# A nanobody against a helix and loop of a YbjN domain

The surface covered by this nanobody lay on a bacterial YbjN domain-containing protein and consisted mainly of the N-terminal helix and a neighbouring loop. It offered small hydrophobic side chains among polar ones, with an acidic patch at one end of the helix.

Target sequence: MKIGHLVQIAADLEEAGLIWQPEIGDEVSEKSQPVRVSILVDPQGMTPSELRTTFLWLPTVEQLINQLEARQAILFHAGLELSEKEYCYRTVIRASVGEFEASAQTLRCALALSMRDFLLAKNYAVN

Starting nanobody: QVQLQESGGGLVQPGGSLRLSCAASGSIGPIFAMGWYRQPPGKQREWVATIYDSGYALYADSVKGRFAISRDNAKNTVYLQMNDLKPEDTAVYYCNAYTYDGESWGQGTQVTVSS

Predicted starting complex, target first:
Amino acid sequence: MKIGHLVQIAADLEEAGLIWQPEIGDEVSEKSQPVRVSILVDPQGMTPSELRTTFLWLPTVEQLINQLEARQAILFHAGLELSEKEYCYRTVIRASVGEFEASAQTLRCALALSMRDFLLAKNYAVN
Amino acid sequence: QVQLQESGGGLVQPGGSLRLSCAASGSIGPIFAMGWYRQPPGKQREWVATIYDSGYALYADSVKGRFAISRDNAKNTVYLQMNDLKPEDTAVYYCNAYTYDGESWGQGTQVTVSS
């Protein structure tokens, strides 16, 4: 599984307005070297704002679900599907602004893609 | 392999502007991000800016508000607009590209900011 795909989706999430509240143990990509993925173990005196400037948050499946719950959205479907002899994951987010379906090679990427589309639609509805 | 060619470097006075270009060519898989780095005289290479395929752009603190990175996906070209240049911006500027399998670098272009 290629880490660059998850990093690209995470960048889209940040652009769509996902706000990282940094915690020890979070998985991150270095903004100065996007292919460098690591675990935040020592913030070295950085404030949350400085951490957001330095790192891109790579949310886990559980963290993405928590973000949905905070926005009163439902993970309506998450499933592993076999299509043309290849596995893929399909997710569906249901919210007041619509339904958001995505598929990807991992559950994390599929859910992150659905989350991105949900956040973008929510931003448009507010503005 | 992705091949990168920078252009647009030169000599400029403090307060001036330059626009760097980096054209990507070759036959490697999708590029998810491109960026600019610089190596000042006698110093290590440092990050300047990154732009993701979506157009989302990120900057080092030292250049925020003065530099703008942009991308023309149709031409596989990234640009760095550098405004309000200062002597400390003097460096060799390198373009890079991130693919899902790794990264590629250009050969660099010299930017000199001097009175």

All structures and effects on binding were computed by prediction rather than measured. Numbering is sequential along each chain and follows no antibody scheme.

At the start, binder F32 and Y52 bridged the helix and loop. Binder S54, Y56 and Y100 lined the helix, while Y37, W47, L58 and Y98 faced the loop, target K31 to V35.

## CDR2 and CDR3 along the helix

Trial 1 changed Y to I at position 56, Y to R at position 100 and D to E at position 101. Y56 had touched target A11, E14 and E15, hydrogen bonding to E14. Y100 had met target G4 and H5 and bonded to Q8, while D101 had no lasting contact. Predicted affinity was lower. The binder could not be placed reliably, and no single mutation could be blamed.

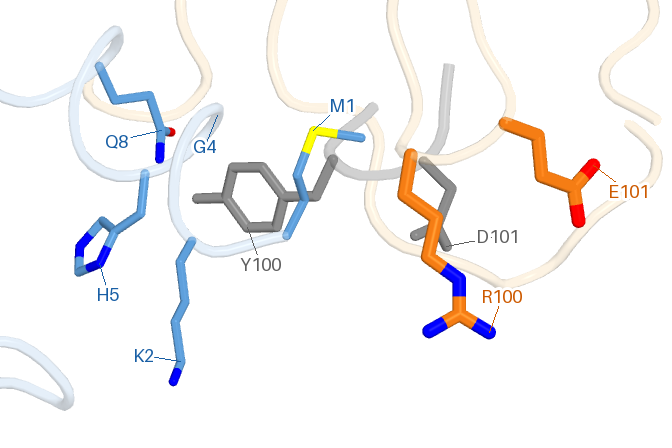
Y to R at position 100 and D to E at position 101 near target K2, G4, H5 and Q8, with old side chains gray, new ones orange and target residues blue. Dashes in these pictures mark polar contacts in a single prediction; the text goes by what most predictions agree on, which may be fewer bonds.

Trial 2 changed D to T at position 53, which had grazed target Q8, and Y to D at position 100, removing the ring beside target G4 and H5. This was a far better predicted binder, and both mutations were kept. T53 hydrogen bonded to target Q8, while D100 touched target K2 and bonded to the backbone of I3 and G4. A carboxylate suits the exposed amides at the start of a helix, a plausible source of the gain, although neither mutation was tested alone.

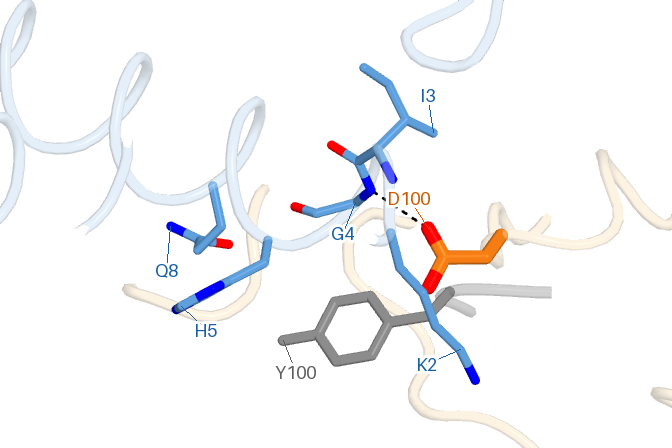
Y to D at position 100, with target K2, I3, G4, H5 and Q8.

Trial 3 changed T to S at position 50 and T to R at position 53. The threonines had hydrogen bonded to the target's K31 backbone and Q8, respectively. The pair was predicted to destabilize the complex greatly. No dependable pose emerged; arginine may have been too bulky, but its effect was not isolated.

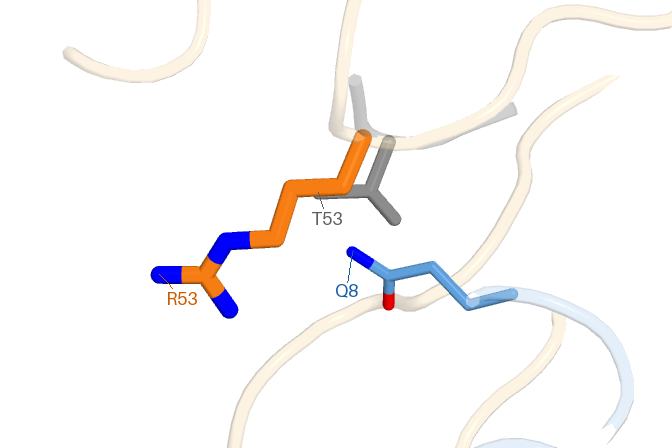
T to R at position 53, with target Q8.

Trial 4 combined Y to H at position 56, the partner of target E14, with T to V at position 99, which had only brushed target V35. It was expected to hurt badly. The modelled placement was too uncertain to show why.

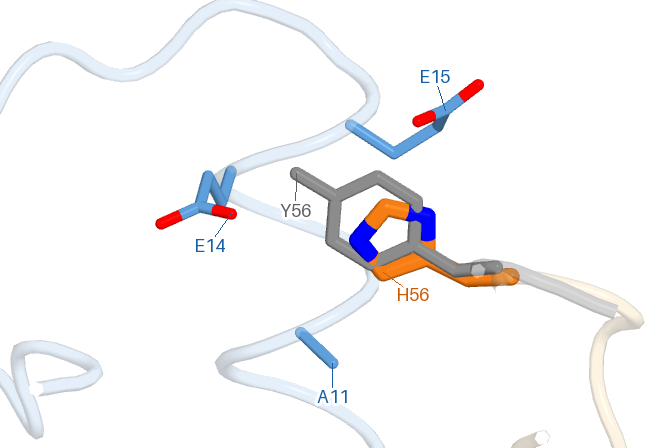
Y to H at position 56, with target A11, E14 and E15.

Trial 5 changed only Y to L at position 56, beside target A11, E14 and E15. Predicted affinity was much lower, again without a reliable pose. In this background, the tyrosine's ring or its hydrogen bond apparently mattered.

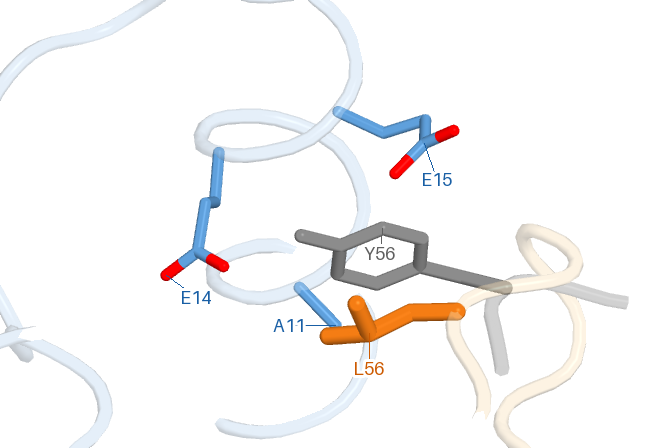
Y to L at position 56, with target A11, E14 and E15.

## The loop from K31 to V35

Trial 6 changed Y to F at position 52, whose ring had rested against target A11, P34 and L56. The mutation was predicted to be strongly deleterious. F52 touched only target Q8 and A11, and binder A33 and T50 lost contacts with the loop, suggesting that the binder had shifted.

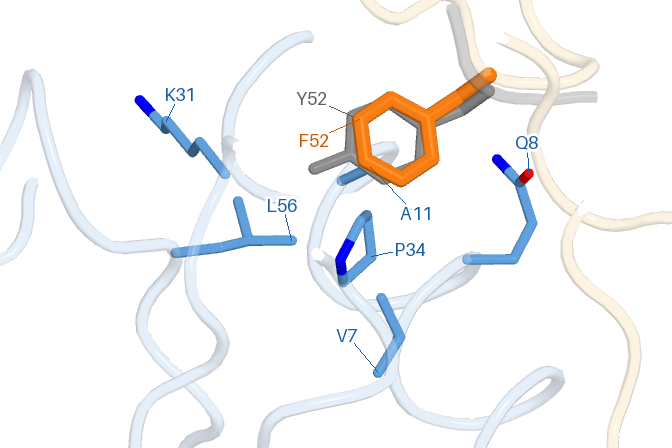
Y to F at position 52, with target Q8, A11, P34 and L56.

Trial 7 changed L to F at position 58, which had lain against target K31. The result was a much poorer predicted binder. F58 kept K31 and added target E14, so the contacts did not explain the loss.

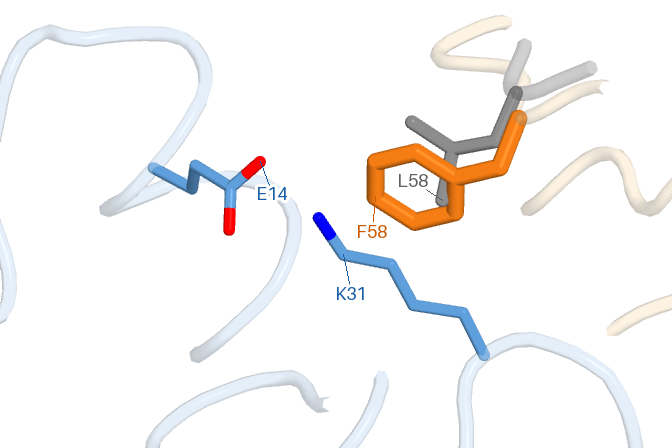
L to F at position 58, with target E14 and K31.

Trial 8 changed Y to F at position 98. The tyrosine had covered target Q33, P34 and V35 and hydrogen bonded to the S32 backbone. This was predicted to be beneficial, and F98 joined T53 and D100 in the best design so far. The ring kept its packing, and binder Y37 gained a bond to target S32 and contact with Q33, although T53 and S54 each gave up bonding to target Q8. Removing the hydroxyl may have let the loop settle against the framework.

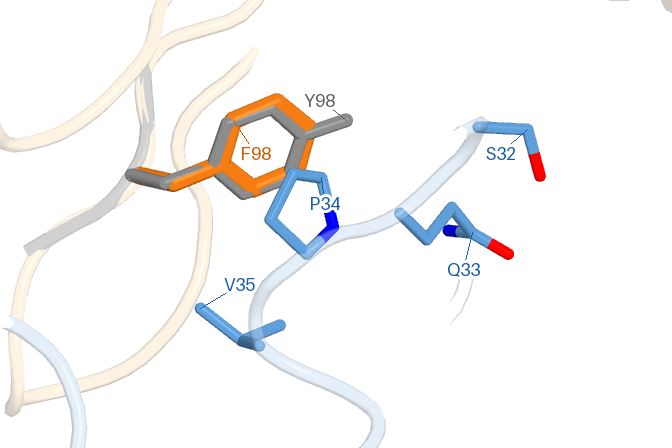
Y to F at position 98, with target S32, Q33, P34 and V35.

## CDR2 between helix and loop

Trial 9 changed Y to F at position 52, by then touching target V7, A11, P34 and L56, and Y to I at position 56, which had bonded to target E14. Predicted affinity was far lower. F52 exchanged target L56 for Q8, and I56 exchanged target E14 for D12, possibly leaving that region poorly covered.

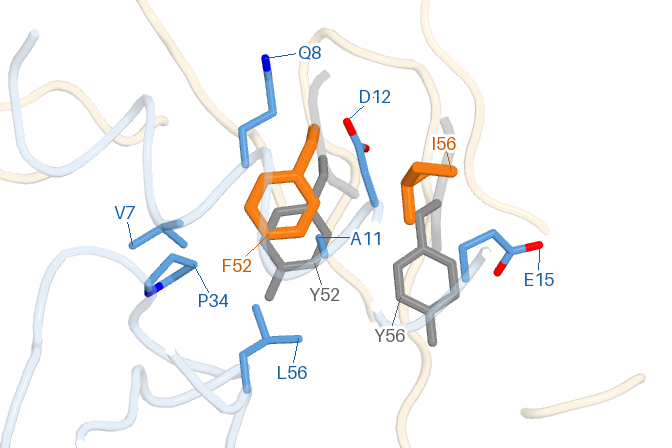
Y to F at position 52 and Y to I at position 56, with target V7, A11, D12, E15 and P34.

Trial 10 repeated L to F at position 58, the contact for target K31, now with F98 present. It was expected to hurt considerably. The ring again reached target E14, but binder F32, A33 and Y37 lost contacts with target Q8, P34 and S32, respectively. The larger side chain may have fitted poorly among these neighbours.

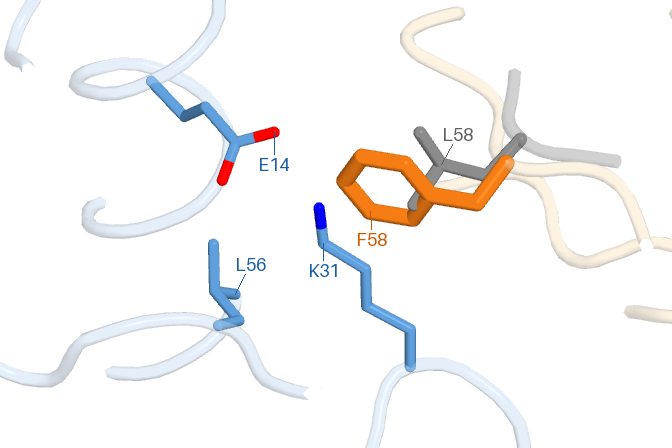
L to F at position 58, with target E14, K31 and L56.

Trial 11 changed Y to F at position 52, A to T at position 57 and E to T at position 103. Y52 had bridged helix and loop, A57 had no persistent contact, and E103 had hydrogen bonded to target Q33. The set was predicted to be highly deleterious. F52 retained only target A11 and P34, T57 stayed unengaged, and T103 merely grazed target V35. Both the thinner packing and the missing bond could have contributed.

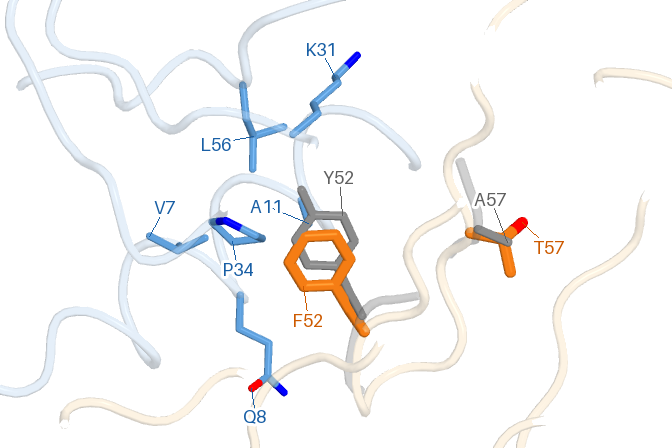
Y to F at position 52 and A to T at position 57, with target V7, A11, P34 and L56.

Trial 12 paired Y to F at position 52 with Y to V at position 56, replacing both tyrosines around target A11. The mutations were predicted to destabilize the complex markedly. F52 kept its predecessor's contacts, but V56 reached only target A11 and E15, so losing E14 was a plausible cost.

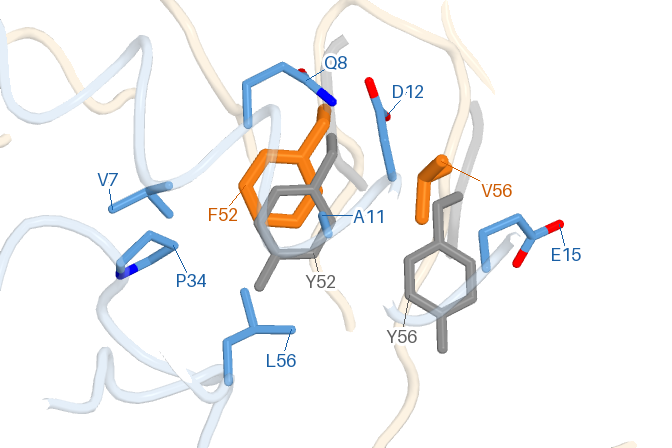
Y to F at position 52 and Y to V at position 56, with target V7, A11, E15, P34 and L56.

Trial 13 isolated Y to V at position 56, removing the ring that had bonded to target E14. This was a far poorer predicted binder. Valine again met only target A11 and E15, supporting the idea that a short side chain left a gap which nothing else filled.

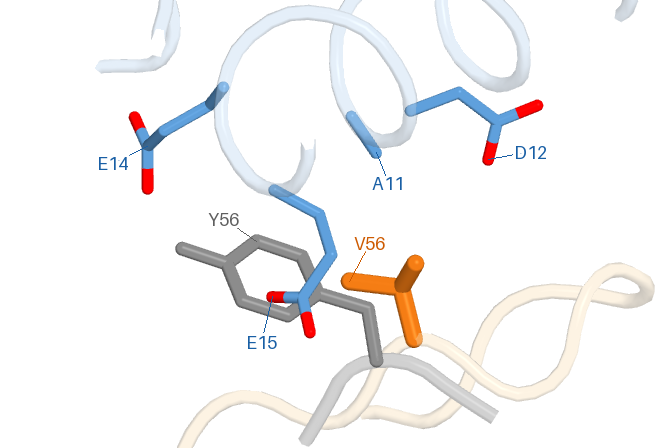
Y to V at position 56, with target A11, D12, E14 and E15.

Trial 14 combined Y to F at position 52, between helix and loop, with L to F at position 58, beside target K31. Predicted affinity was lower. F52 traded target L56 for Q8 and F58 added target E14. The penalty was smaller than for F58 alone, hinting that these positions influenced each other.

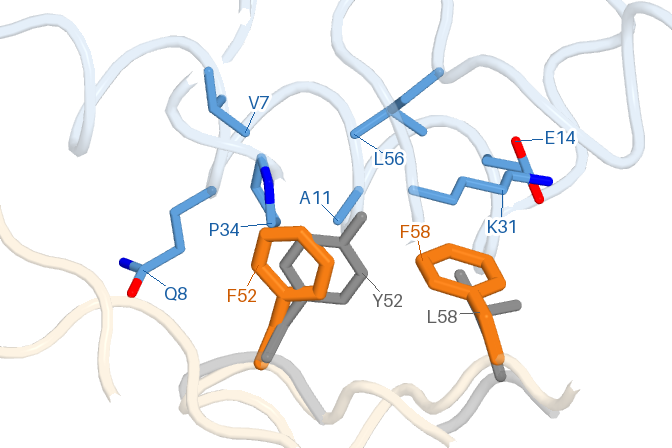
Y to F at position 52 and L to F at position 58, with target Q8, A11, E14, K31 and P34.

Trial 15 changed L to F at position 58, next to target K31, and T to R at position 99, which had skimmed target V35. The pair was expected to hurt. F58 added target E14, R99 remained marginal, and binder Y37 lost its hold on target S32, perhaps loosening the loop contact.

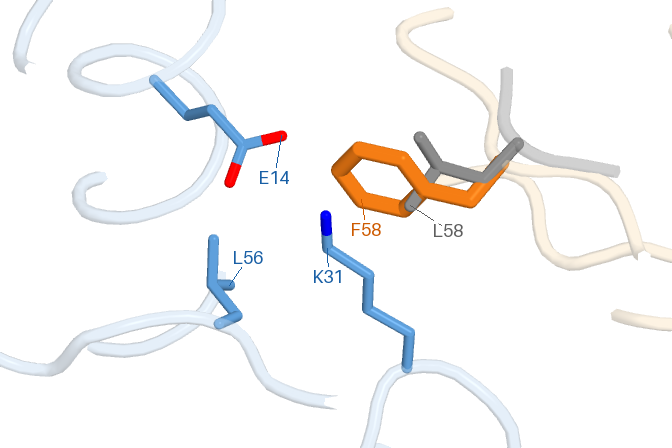
L to F at position 58, with target E14, K31 and L56.

## The CDR1 edge

Trial 16 changed P to S at position 30, which had no consistent target contact. It was predicted to be roughly neutral and was not kept. Binder Y37 lost some loop contacts, but serine also stayed off the target, probably explaining the indifference.

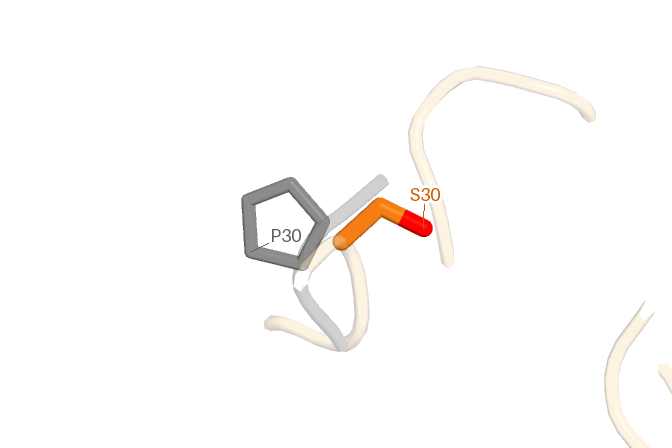
P to S at position 30, with no target residue close enough to draw.

## The surface around A11 and P34

Trial 17 changed Y to F at position 52, Y to V at position 56 and L to F at position 58. The tyrosines had flanked target A11, with Y56 bonding to E14, and the leucine had touched target K31. Predicted affinity was higher, and all three were carried forward. F52 covered target V7, Q8, A11, P34 and L56, and V56 met A11 and E15. F58 now reached target A11 and L56 as well as E14 and K31. Each mutation had been predicted to be strongly deleterious alone; together, the smaller neighbours probably made room for F58 to form a shared hydrophobic patch.

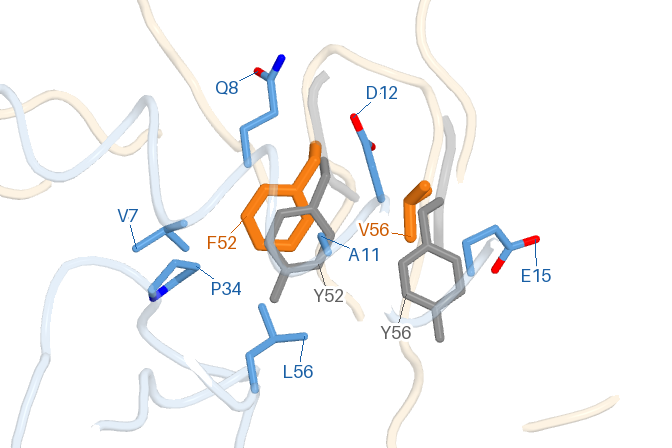
Y to F at position 52 and Y to V at position 56, with target V7, Q8, A11, E15, P34 and L56.

Trial 18 changed V to Y at position 56, beside target A11 and E15, and F to V at position 98, which had covered target Q33, P34 and V35. This was predicted to destabilize the complex severely. Y56 regained the bond to target E14 but missed A11, V98 reached only target V35, and binder F32 lost target V7, P34 and V35. Trial 14 had already suggested that Y56 fitted poorly with F52 and F58, and shrinking position 98 probably added to the cost.

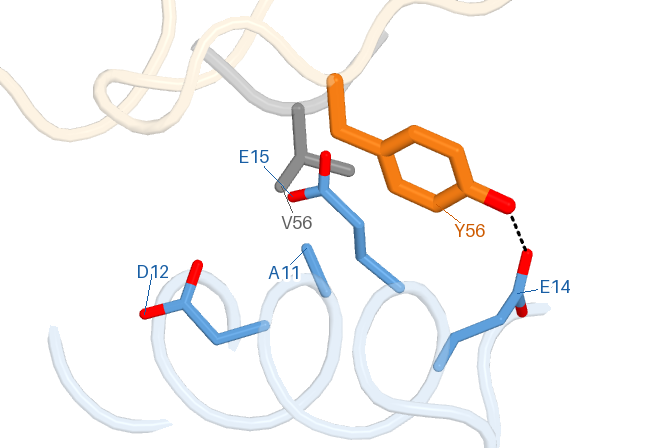
V to Y at position 56, with target A11, D12, E14 and E15.

## The whole interface

The best design overall came from trial 17 and carried F52, T53, V56, F58, F98 and D100. It was a far better predicted binder than the start, with a confidently modelled interface.

Final sequence: QVQLQESGGGLVQPGGSLRLSCAASGSIGPIFAMGWYRQPPGKQREWVATIFTSGVAFYADSVKGRFAISRDNAKNTVYLQMNDLKPEDTAVYYCNAFTDDGESWGQGTQVTVSS

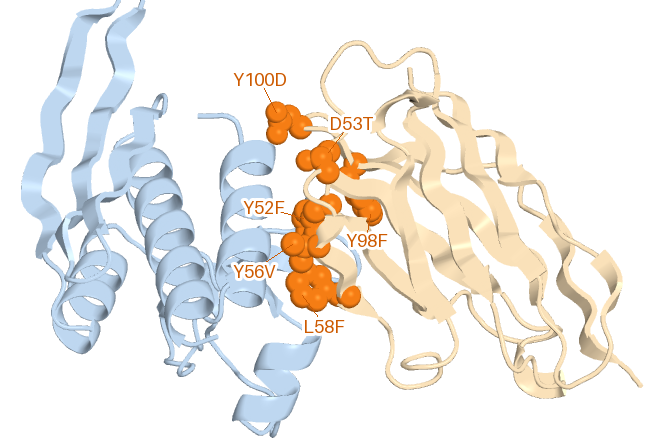
The final complex, with the target pale blue, the binder pale orange and side chains that differ from the start as orange spheres.

The predictions favored an aromatic core with polar anchors. Binder F32 and F98 covered target P34 and V35, while F52 and F58, with a small V56, enclosed target A11 and reached L56. Short polar side chains suited the helix: D100 at its start, T53 at target Q8 and S54 at target D12. Binder Y37, W47, T50 and E103 held the loop from target K31 to Q33.

They disfavored changing positions 52, 56 or 58 singly, or keeping Y56 alongside F58, so these sites are best treated as a unit. Arginine at 53 or 100, valine at 98 and threonine at 103 also appeared only in poorer predicted binders, although always with other mutations.